# Tuning an antibody against an ArsR/SmtB regulator

The target was a metalloregulator from Paracoccaceae, a transcription factor of the ArsR/SmtB family. Its site was rich in arginine and lysine, spread across strands, a loop and neighbouring helices.

Target sequence: MGTHERHLKVEEAKANGQVSFENEIPAISRFLKSISHEGRLQILCHLSSGEKTVGELEALLGVRQAAVSQQLSRLRNDGLVQCRRSGKSIIYRLKRQECSEQLGALHHFLGKDQG

The binder was an antibody Fv with a heavy chain (HC) and a light chain (LC), each numbered sequentially.

Starting design: VH: EVQLVESGGGLIQPGGSLRLSCVVSGFTVSDPSMSWIRQAPGKGLEWVSVISLLDPPKYADSVKGRFTISRDSSQNTLYLQMNSLRAEDTAVYYCAREEWVIDAWGQGTLVTVSS VL: DIQMTQSPSPLSASVGDRVTITCQASQDVFRNLNWYQQKPGKAPKLLIHDATSLQAGVPSRFSGSGSGTDFTFTISSLQPEDIATYYCQQNFSVPYTFGGGTKVEIK

Structure prediction before any mutation:
Amino acid sequence: MGTHERHLKVEEAKANGQVSFENEIPAISRFLKSISHEGRLQILCHLSSGEKTVGELEALLGVRQAAVSQQLSRLRNDGLVQCRRSGKSIIYRLKRQECSEQLGALHHFLGKDQG
Amino acid sequence: EVQLVESGGGLIQPGGSLRLSCVVSGFTVSDPSMSWIRQAPGKGLEWVSVISLLDPPKYADSVKGRFTISRDSSQNTLYLQMNSLRAEDTAVYYCAREEWVIDAWGQGTLVTVSS
Amino acid sequence: DIQMTQSPSPLSASVGDRVTITCQASQDVFRNLNWYQQKPGKAPKLLIHDATSLQAGVPSRFSGSGSGTDFTFTISSLQPEDIATYYCQQNFSVPYTFGGGTKVEIK
Repeated sequence: MGTHERHLKVEEAKANGQVSFENEIPAISRFLKSISHEGRLQILCHLSSGEKTVGELEALLGVRQAAVSQQLSRLRNDGLVQCRRSGKSIIYRLKRQECSEQLGALHHFLGKDQG
Repeated sequence: EVQLVESGGGLIQPGGSLRLSCVVSGFTVSDPSMSWIRQAPGKGLEWVSVISLLDPPKYADSVKGRFTISRDSSQNTLYLQMNSLRAEDTAVYYCAREEWVIDAWGQGTLVTVSS
Repeated sequence: DIQMTQSPSPLSASVGDRVTITCQASQDVFRNLNWYQQKPGKAPKLLIHDATSLQAGVPSRFSGSGSGTDFTFTISSLQPEDIATYYCQQNFSVPYTFGGGTKVEIK
């Protein structure tokens, strides 16, 4: 069941208001560009287990706060994380819940193939 | 106790200007994001503006260039400066606190723009 | 902008009925979807945040489900004090748009 069945599934998704793969390419590209940086990928992985302060992320990554804050600013602008103040700290969480599943899928295919 | 109290609404002619105030207590006005939401008589809720912890203020297209959101930590007050008012700006204006989501609202202040 | 489509509107039901309101986003908002209750003459009140999470102090007869673009709000057994207009709102992307509202009336 080849090209005809795939064509029917795409048309059905469009009719139901679902985004086709072709319409998803710009969003997928923006996501891949955001996670292609080692520090941003690590931040997203840590946030997949729950919200964290900038200080906690600094400790987990083993880098200076300025470097973490710079990567967090990029992730906010890319729509992947959000922040709020709690006392003297700024706390971050994922804005895109499926991000953790997407990272898990990449680890499954890329990490296993290399190791 | 978290409280948000709006004031400064009233009757104004088209083209006029008005400044709304929202005095908050139980939290510091500059810690969370703060929003203005409006509701025309008998109509639904419309998001107007947000002032964020780390990002520049944002506005609905219908008010951009005419309205300015600001806050003053010394008075613990959020403001909405409304210029070039139009009949379609007639609404109850709500002040709202946004930690991760809008979780507290004032009772609103009525702005009526009519000849 | 992300359009939020609510249905039904309006809705009439009897005390004790299960009430279901749906909300559809024009784009994926993931779980960034909230439900508000507004009684006549009053400010809105948060009931459900992050699609499914019950706000503290809100009765357990209220619930939310869904993610992505299709969301459902349920009152398991309608009470007289539940007469209100209910709004969904996405807070994924500015402008943080609201649904058109669902006015729930008793009988």

Residues marked HC or LC belong to the antibody, and unmarked ones to the target. All structures and outcomes came from comparing computer predictions, and none was measured. Each step applied a few swaps to the best design so far, the incumbent, beginning with the starting design.

## Step 1: HC L54S + HC E99L

With HC L54S + HC E99L, predicted binding stayed about level, and the incumbent remained. HC Leu54 in CDR-H2 had packed against Arg76, Cys83 and Ile90, while HC Glu99 in CDR-H3 had formed a salt bridge with Arg84. Neither replacement kept a steady contact. The antibody adopted a different pose, which may have offset those losses.

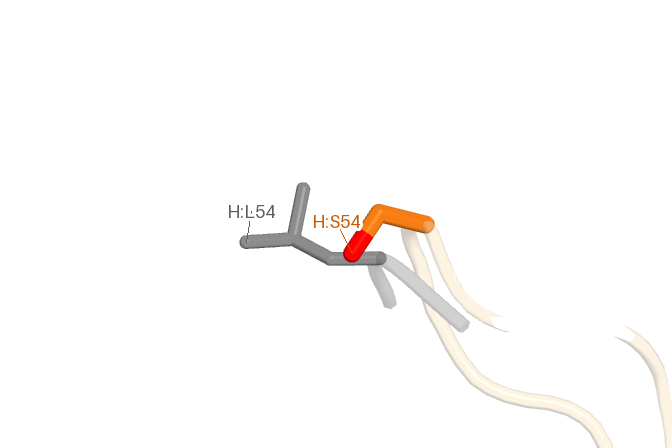
HC L54S, with no target residue near enough to draw; close-ups show old side chains in gray, new ones in orange and target residues in blue. Here and below, any dashes link polar atoms that lie close in one sampled model; the text counts only contacts that most of the models share.

## Step 2: LC F30E + LC R31Y + LC S93G

LC F30E + LC R31Y + LC S93G made a far poorer predicted binder. In CDR-L1, LC Phe30 had rested against Arg96 and Glu98, and LC Arg31 against Gln97; LC Ser93 in CDR-L3 had only grazed Lys95. The variant could not be placed reliably. Trading an aromatic ring for a negative charge near Glu98 was one plausible cause.

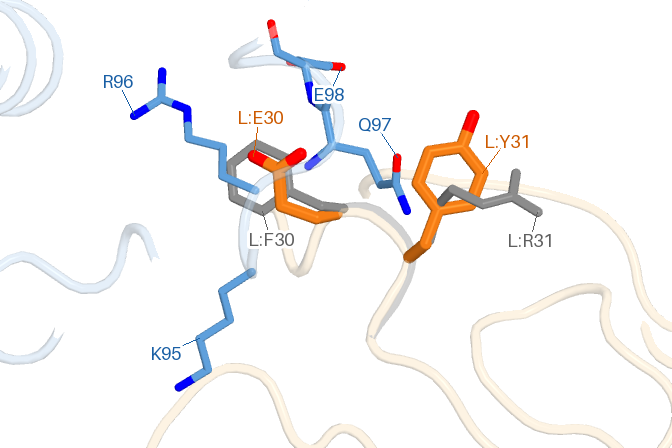
LC F30E + LC R31Y, shown with Lys95, Arg96, Gln97 and Glu98.

## Step 3: HC L54Y + LC D28E + LC R31L

The modelled interaction was essentially unchanged by HC L54Y + LC D28E + LC R31L, so the incumbent stayed. In an altered pose, HC Tyr54 gave up the leucine's packing and merely brushed Glu51. LC Leu31 skimmed Lys95 instead of leaning on Gln97. At LC position 28 in CDR-L1, neither acid found a lasting partner.

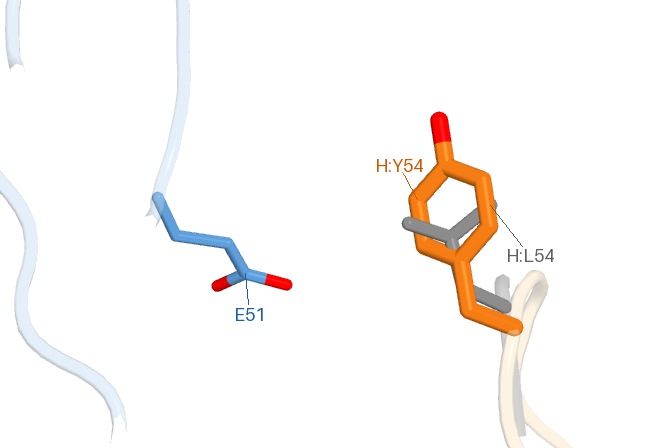
HC L54Y beside Glu51.

## Step 4: HC P32N + HC S52K + HC E99Y

HC P32N + HC S52K + HC E99Y was predicted to bind about as tightly as the incumbent and was not kept. HC Tyr99 replaced the salt bridge to Arg84 with packing, plausible for a ring beside arginine's flat tip. HC Asn32 in CDR-H1 barely reached Arg84, and HC Lys52 in CDR-H2 held nothing.

Elsewhere, LC Arg31 left Gln97 for Glu98 and a salt bridge with Glu101, while LC Asn32 lost its hydrogen bond to the Lys95 backbone. Gains and losses apparently balanced.

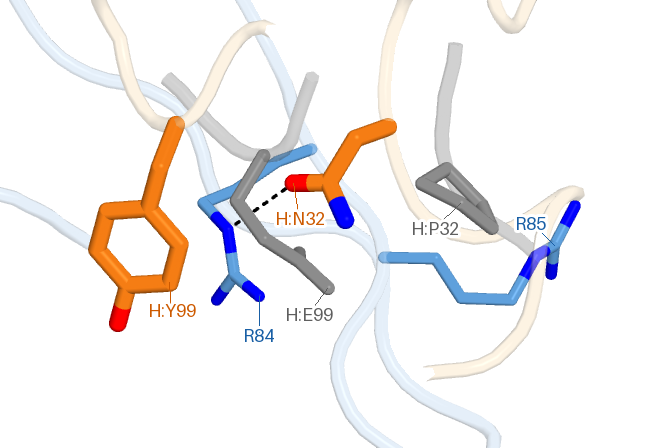
HC E99Y + HC P32N near Arg84 and Arg85.

## Step 5: HC D55H + HC W100M + LC F30S

After HC D55H + HC W100M + LC F30S, the modelled interaction got much weaker, with no trustworthy pose. HC Trp100 in CDR-H3 had covered Gln82, Cys83, Arg84, Ile91, Tyr92 and Arg93, a broad surface that flexible methionine would struggle to match. The swaps also removed the charge pairing HC Asp55 in CDR-H2 with Arg76, and the ring of LC Phe30. Any of these could have mattered.

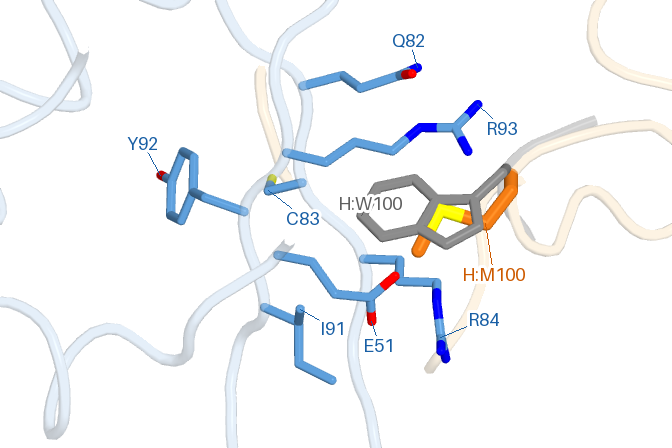
HC W100M among Gln82, Cys83, Arg84, Ile91, Tyr92 and Arg93.

## Step 6: LC D28L + LC N32I

LC D28L + LC N32I was predicted to bind more tightly and became the incumbent. Where the aspartate had been idle, LC Leu28 packed against Glu24. LC Ile32, also in CDR-L1, surrendered the hydrogen bond to the Lys95 backbone but lay against both Lys95 and Arg96. LC Arg31 lost Gln97.

Charged residues have carbon-rich stems that nonpolar groups can rest on, which may explain the pair's benefit.

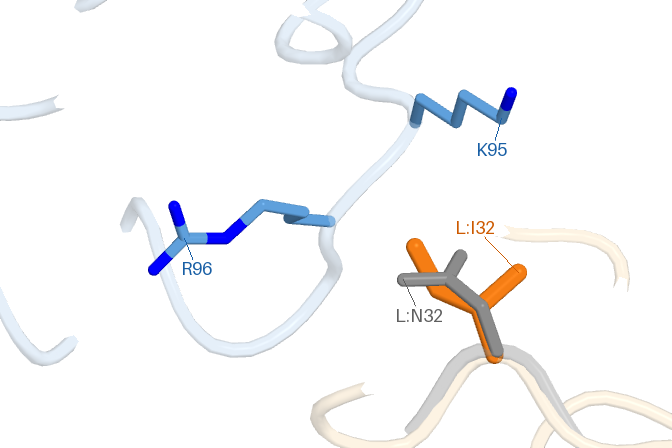
LC N32I next to Lys95 and Arg96.

## Step 7: HC W100F + LC F92I

A poorer predicted binder came from HC W100F + LC F92I. HC Phe100 kept much of the tryptophan's packing but lost Ile91 and a backbone hydrogen bond to Gln82. In CDR-L3, LC Ile92 preserved its backbone bond to Lys95.

The pose shifted, breaking the backbone bond between HC Asp31 and Arg85 and the salt bridge between HC Glu99 and Arg84. The smaller ring may have seated the heavy chain less securely.

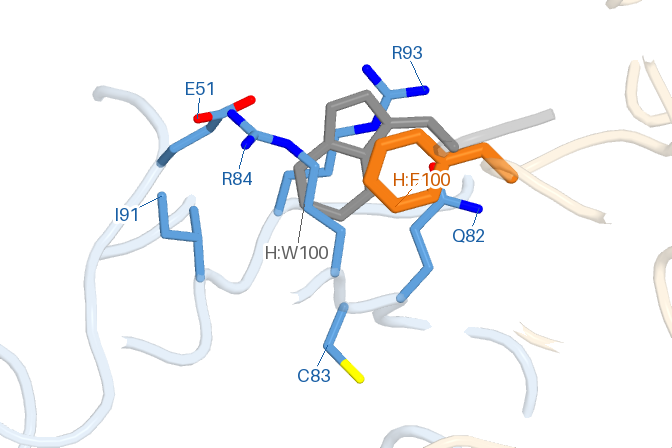
HC W100F with Gln82, Cys83, Arg84, Ile91 and Arg93.

## Step 8: HC P32L + LC N91T + LC F92Y

The modelled interaction got stronger with HC P32L + LC N91T + LC F92Y, and this design took over as the incumbent. HC Leu32 lightly touched Arg84, where proline had made no steady contact. LC positions 91 and 92 in CDR-L3 hydrogen-bonded to Lys95 through their backbones both before and after. Such similar contacts did not explain the gain.

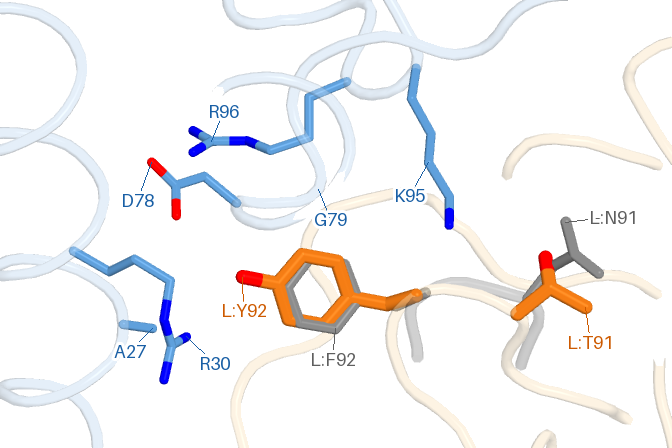
LC F92Y + LC N91T, with Ala27, Arg30, Lys95 and Arg96 among the residues drawn.

## Step 9: LC L28M + LC F30L

LC L28M + LC F30L was predicted to bind far more weakly. LC Met28 kept Glu24 but lost Ala27. LC Leu30 held only Arg96, whereas the phenylalanine had also reached Ala27 and Glu98. LC Tyr92 lost its backbone bond to Lys95 too. Both swaps were hydrophobic for hydrophobic, suggesting that shape mattered here.

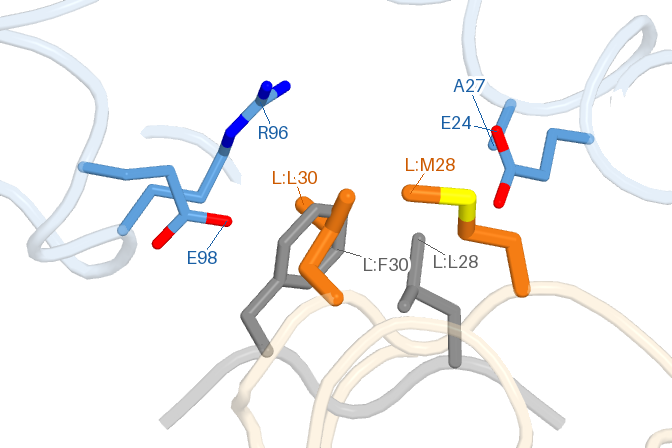
LC F30L + LC L28M with Glu24, Ala27, Arg96 and Glu98.

## Step 10: HC D55W + LC L28K

Predicted binding fell sharply with HC D55W + LC L28K, and no dependable pose emerged. A bulky neutral ring could not reproduce the salt bridge from HC Asp55 to Arg76. Lysine meanwhile put a charge where LC Leu28 had packed on Glu24 and Ala27. Their separate effects remained unknown.

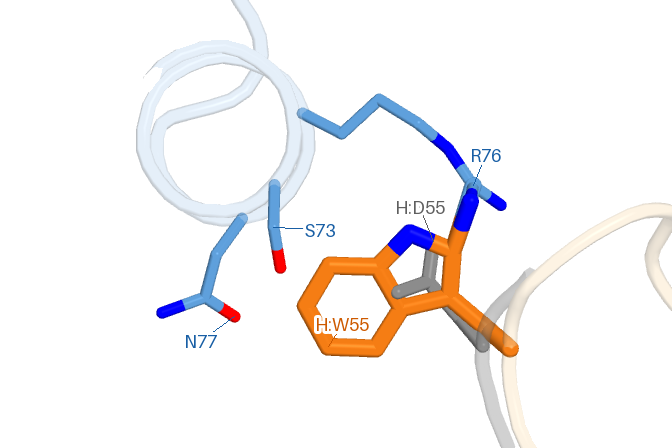
HC D55W near Ser73, Arg76 and Asn77.

## Step 11: HC W100E + LC Y92L

HC W100E + LC Y92L left the modelled interaction much weaker. HC Glu100 formed a salt bridge with Arg93 but abandoned Gln82, Cys83, Arg84 and Ile91. LC Leu92 kept the backbone bond to Lys95, and LC Arg31 gained one to Glu98. A charge pair seemed a poor substitute for tryptophan's broad face, although the lost tyrosine may have contributed.

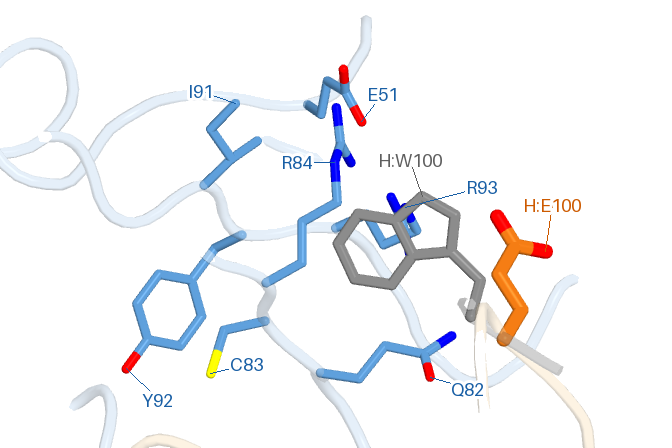
HC W100E with Gln82, Cys83, Arg84, Ile91 and Arg93.

## Step 12: HC E99D + LC L28G

HC E99D + LC L28G was a better predicted binder and replaced the incumbent. The shorter HC Asp99 retained the salt bridge with Arg84. LC Gly28 gave up packing on Glu24 and Ala27 and formed a backbone-to-backbone hydrogen bond with Asn23. LC Tyr92 exchanged its Lys95 bond for packing against Ala27 and Arg30.

Having no side chain, glycine may have let the light chain settle closer to that helix, though the aspartate could also have helped.

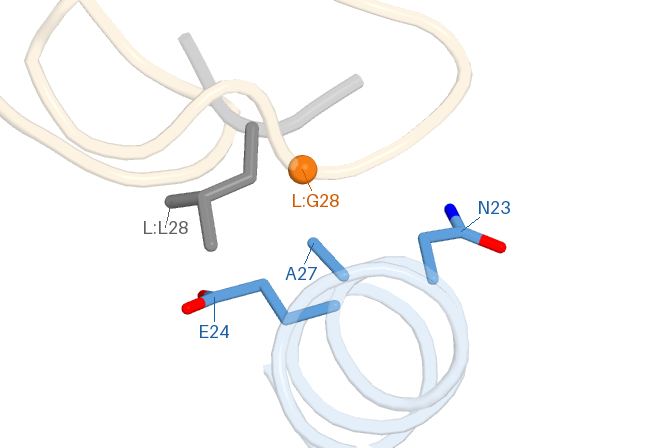
LC L28G beside Asn23, Glu24 and Ala27.

## Step 13: LC F30Y + LC Y92R

With LC F30Y + LC Y92R, the antibody was predicted to bind more weakly. LC Tyr30 hydrogen-bonded to Arg96 and touched Glu98 but left Ala27. LC Arg92 bonded to the Lys95 backbone, losing the tyrosine's packing on Ala27 and Arg30 and its hydrogen bond to Arg30, perhaps through charge repulsion.

LC Gly28 also released Asn23. Extra packing by HC Trp100 on Glu51 and Tyr92 apparently could not offset this retreat from the helix.

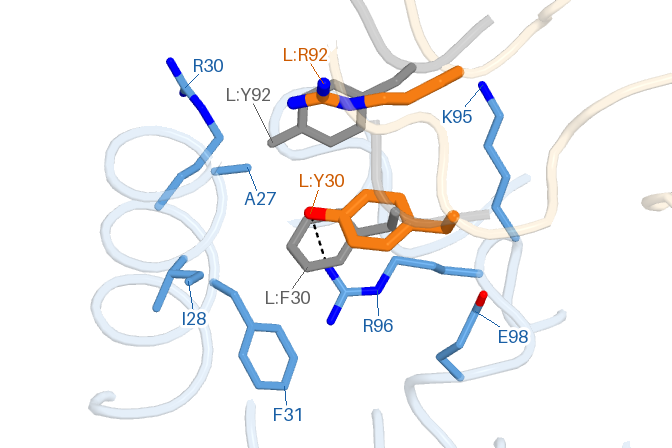
LC F30Y + LC Y92R, with neighbours including Ala27, Arg30, Lys95, Arg96 and Glu98.

## Step 14: HC L54P + LC G28R

A much poorer predicted binder resulted from HC L54P + LC G28R. HC Pro54 kept Arg76 but lost Ile90, and neighbouring HC Leu53 came away from Cys83 and Arg84, possibly because proline constrained the loop. LC Arg28 traded the Asn23 backbone bond for a salt bridge with Glu24, while LC Phe30 moved from Ala27 to Glu98.

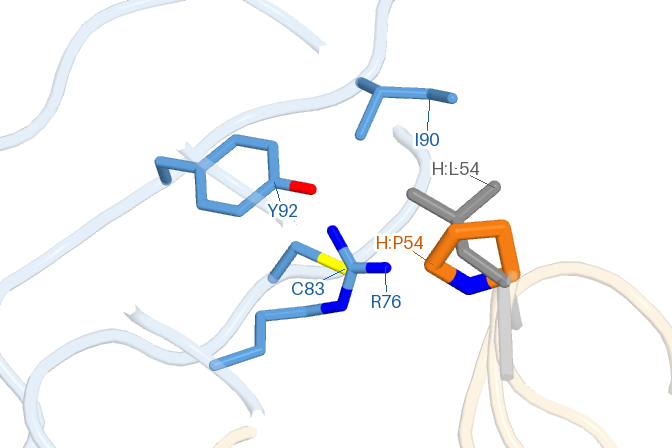
HC L54P with Arg76, Cys83, Ile90 and Tyr92.

## Step 15: HC W100E + LC G28F

The modelled interaction weakened greatly under HC W100E + LC G28F. HC Glu100 paired with Arg93 and touched Gln82, but lost Cys83, Arg84 and Ile91. HC Asp99 switched from Arg84 to Arg93, and HC Leu54 left Ile90. LC Phe28 packed on Glu24 and Ala27 in place of the Asn23 bond. Again, new salt bridges did not appear to compensate for lost packing.

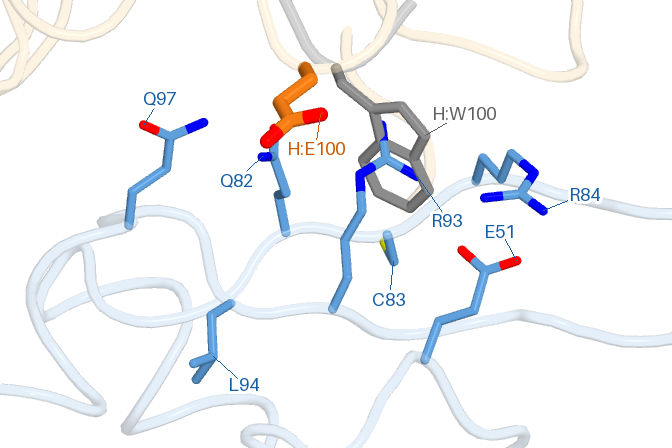
HC W100E with Gln82, Cys83, Arg84 and Arg93.

## What this target wants

The best design came from step 12. It carried HC P32L + HC E99D + LC D28G + LC N32I + LC N91T + LC F92Y, had a confidently modelled interface, and was predicted to bind far more tightly than the start.

Final design: VH: EVQLVESGGGLIQPGGSLRLSCVVSGFTVSDLSMSWIRQAPGKGLEWVSVISLLDPPKYADSVKGRFTISRDSSQNTLYLQMNSLRAEDTAVYYCAREDWVIDAWGQGTLVTVSS VL: DIQMTQSPSPLSASVGDRVTITCQASQGVFRILNWYQQKPGKAPKLLIHDATSLQAGVPSRFSGSGSGTDFTFTISSLQPEDIATYYCQQTYSVPYTFGGGTKVEIK

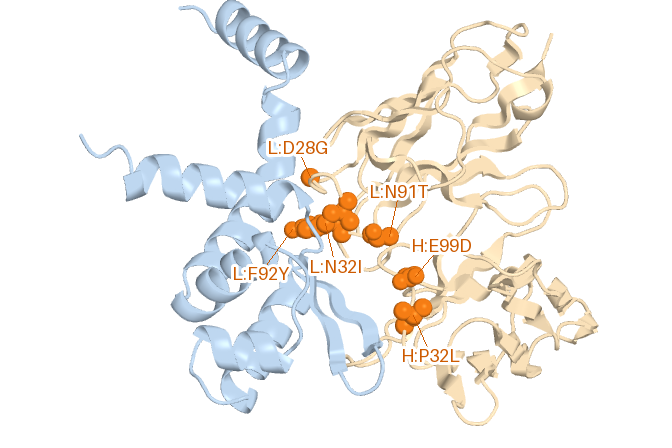
The final complex, with the target pale blue, the antibody pale orange and side chains that differ from the start as orange spheres.

Because swaps always came in groups, each preference is an inference. On the heavy chain, the predictions favored HC Trp100 spread over the strands from Gln82 to Arg84, Ile91 and Arg93, with HC Leu32, Leu53 and Leu54 packing nearby. Acids at HC positions 31, 55 and 99 met Arg85, Arg76 and Arg84. HC positions 54 and 99 looked more negotiable, since some variants there broke even.

On the light chain, the predictions favored LC Phe30 between Ala27 and Arg96, nonpolar LC Ile32 along Lys95 and Arg96, and LC Tyr92 against Ala27 and Arg30. LC Thr91 held Lys95 through its backbone. LC position 28 fared best as glycine bonded to Asn23, with leucine also workable.

The predictions argued against replacing HC Trp100, HC Asp55 or LC Phe30, since every variant that did so fell behind. They also discouraged proline at HC position 54, long or aromatic replacements for leucine or glycine at LC position 28, and trading broad packing for a salt bridge, however charged the site looked.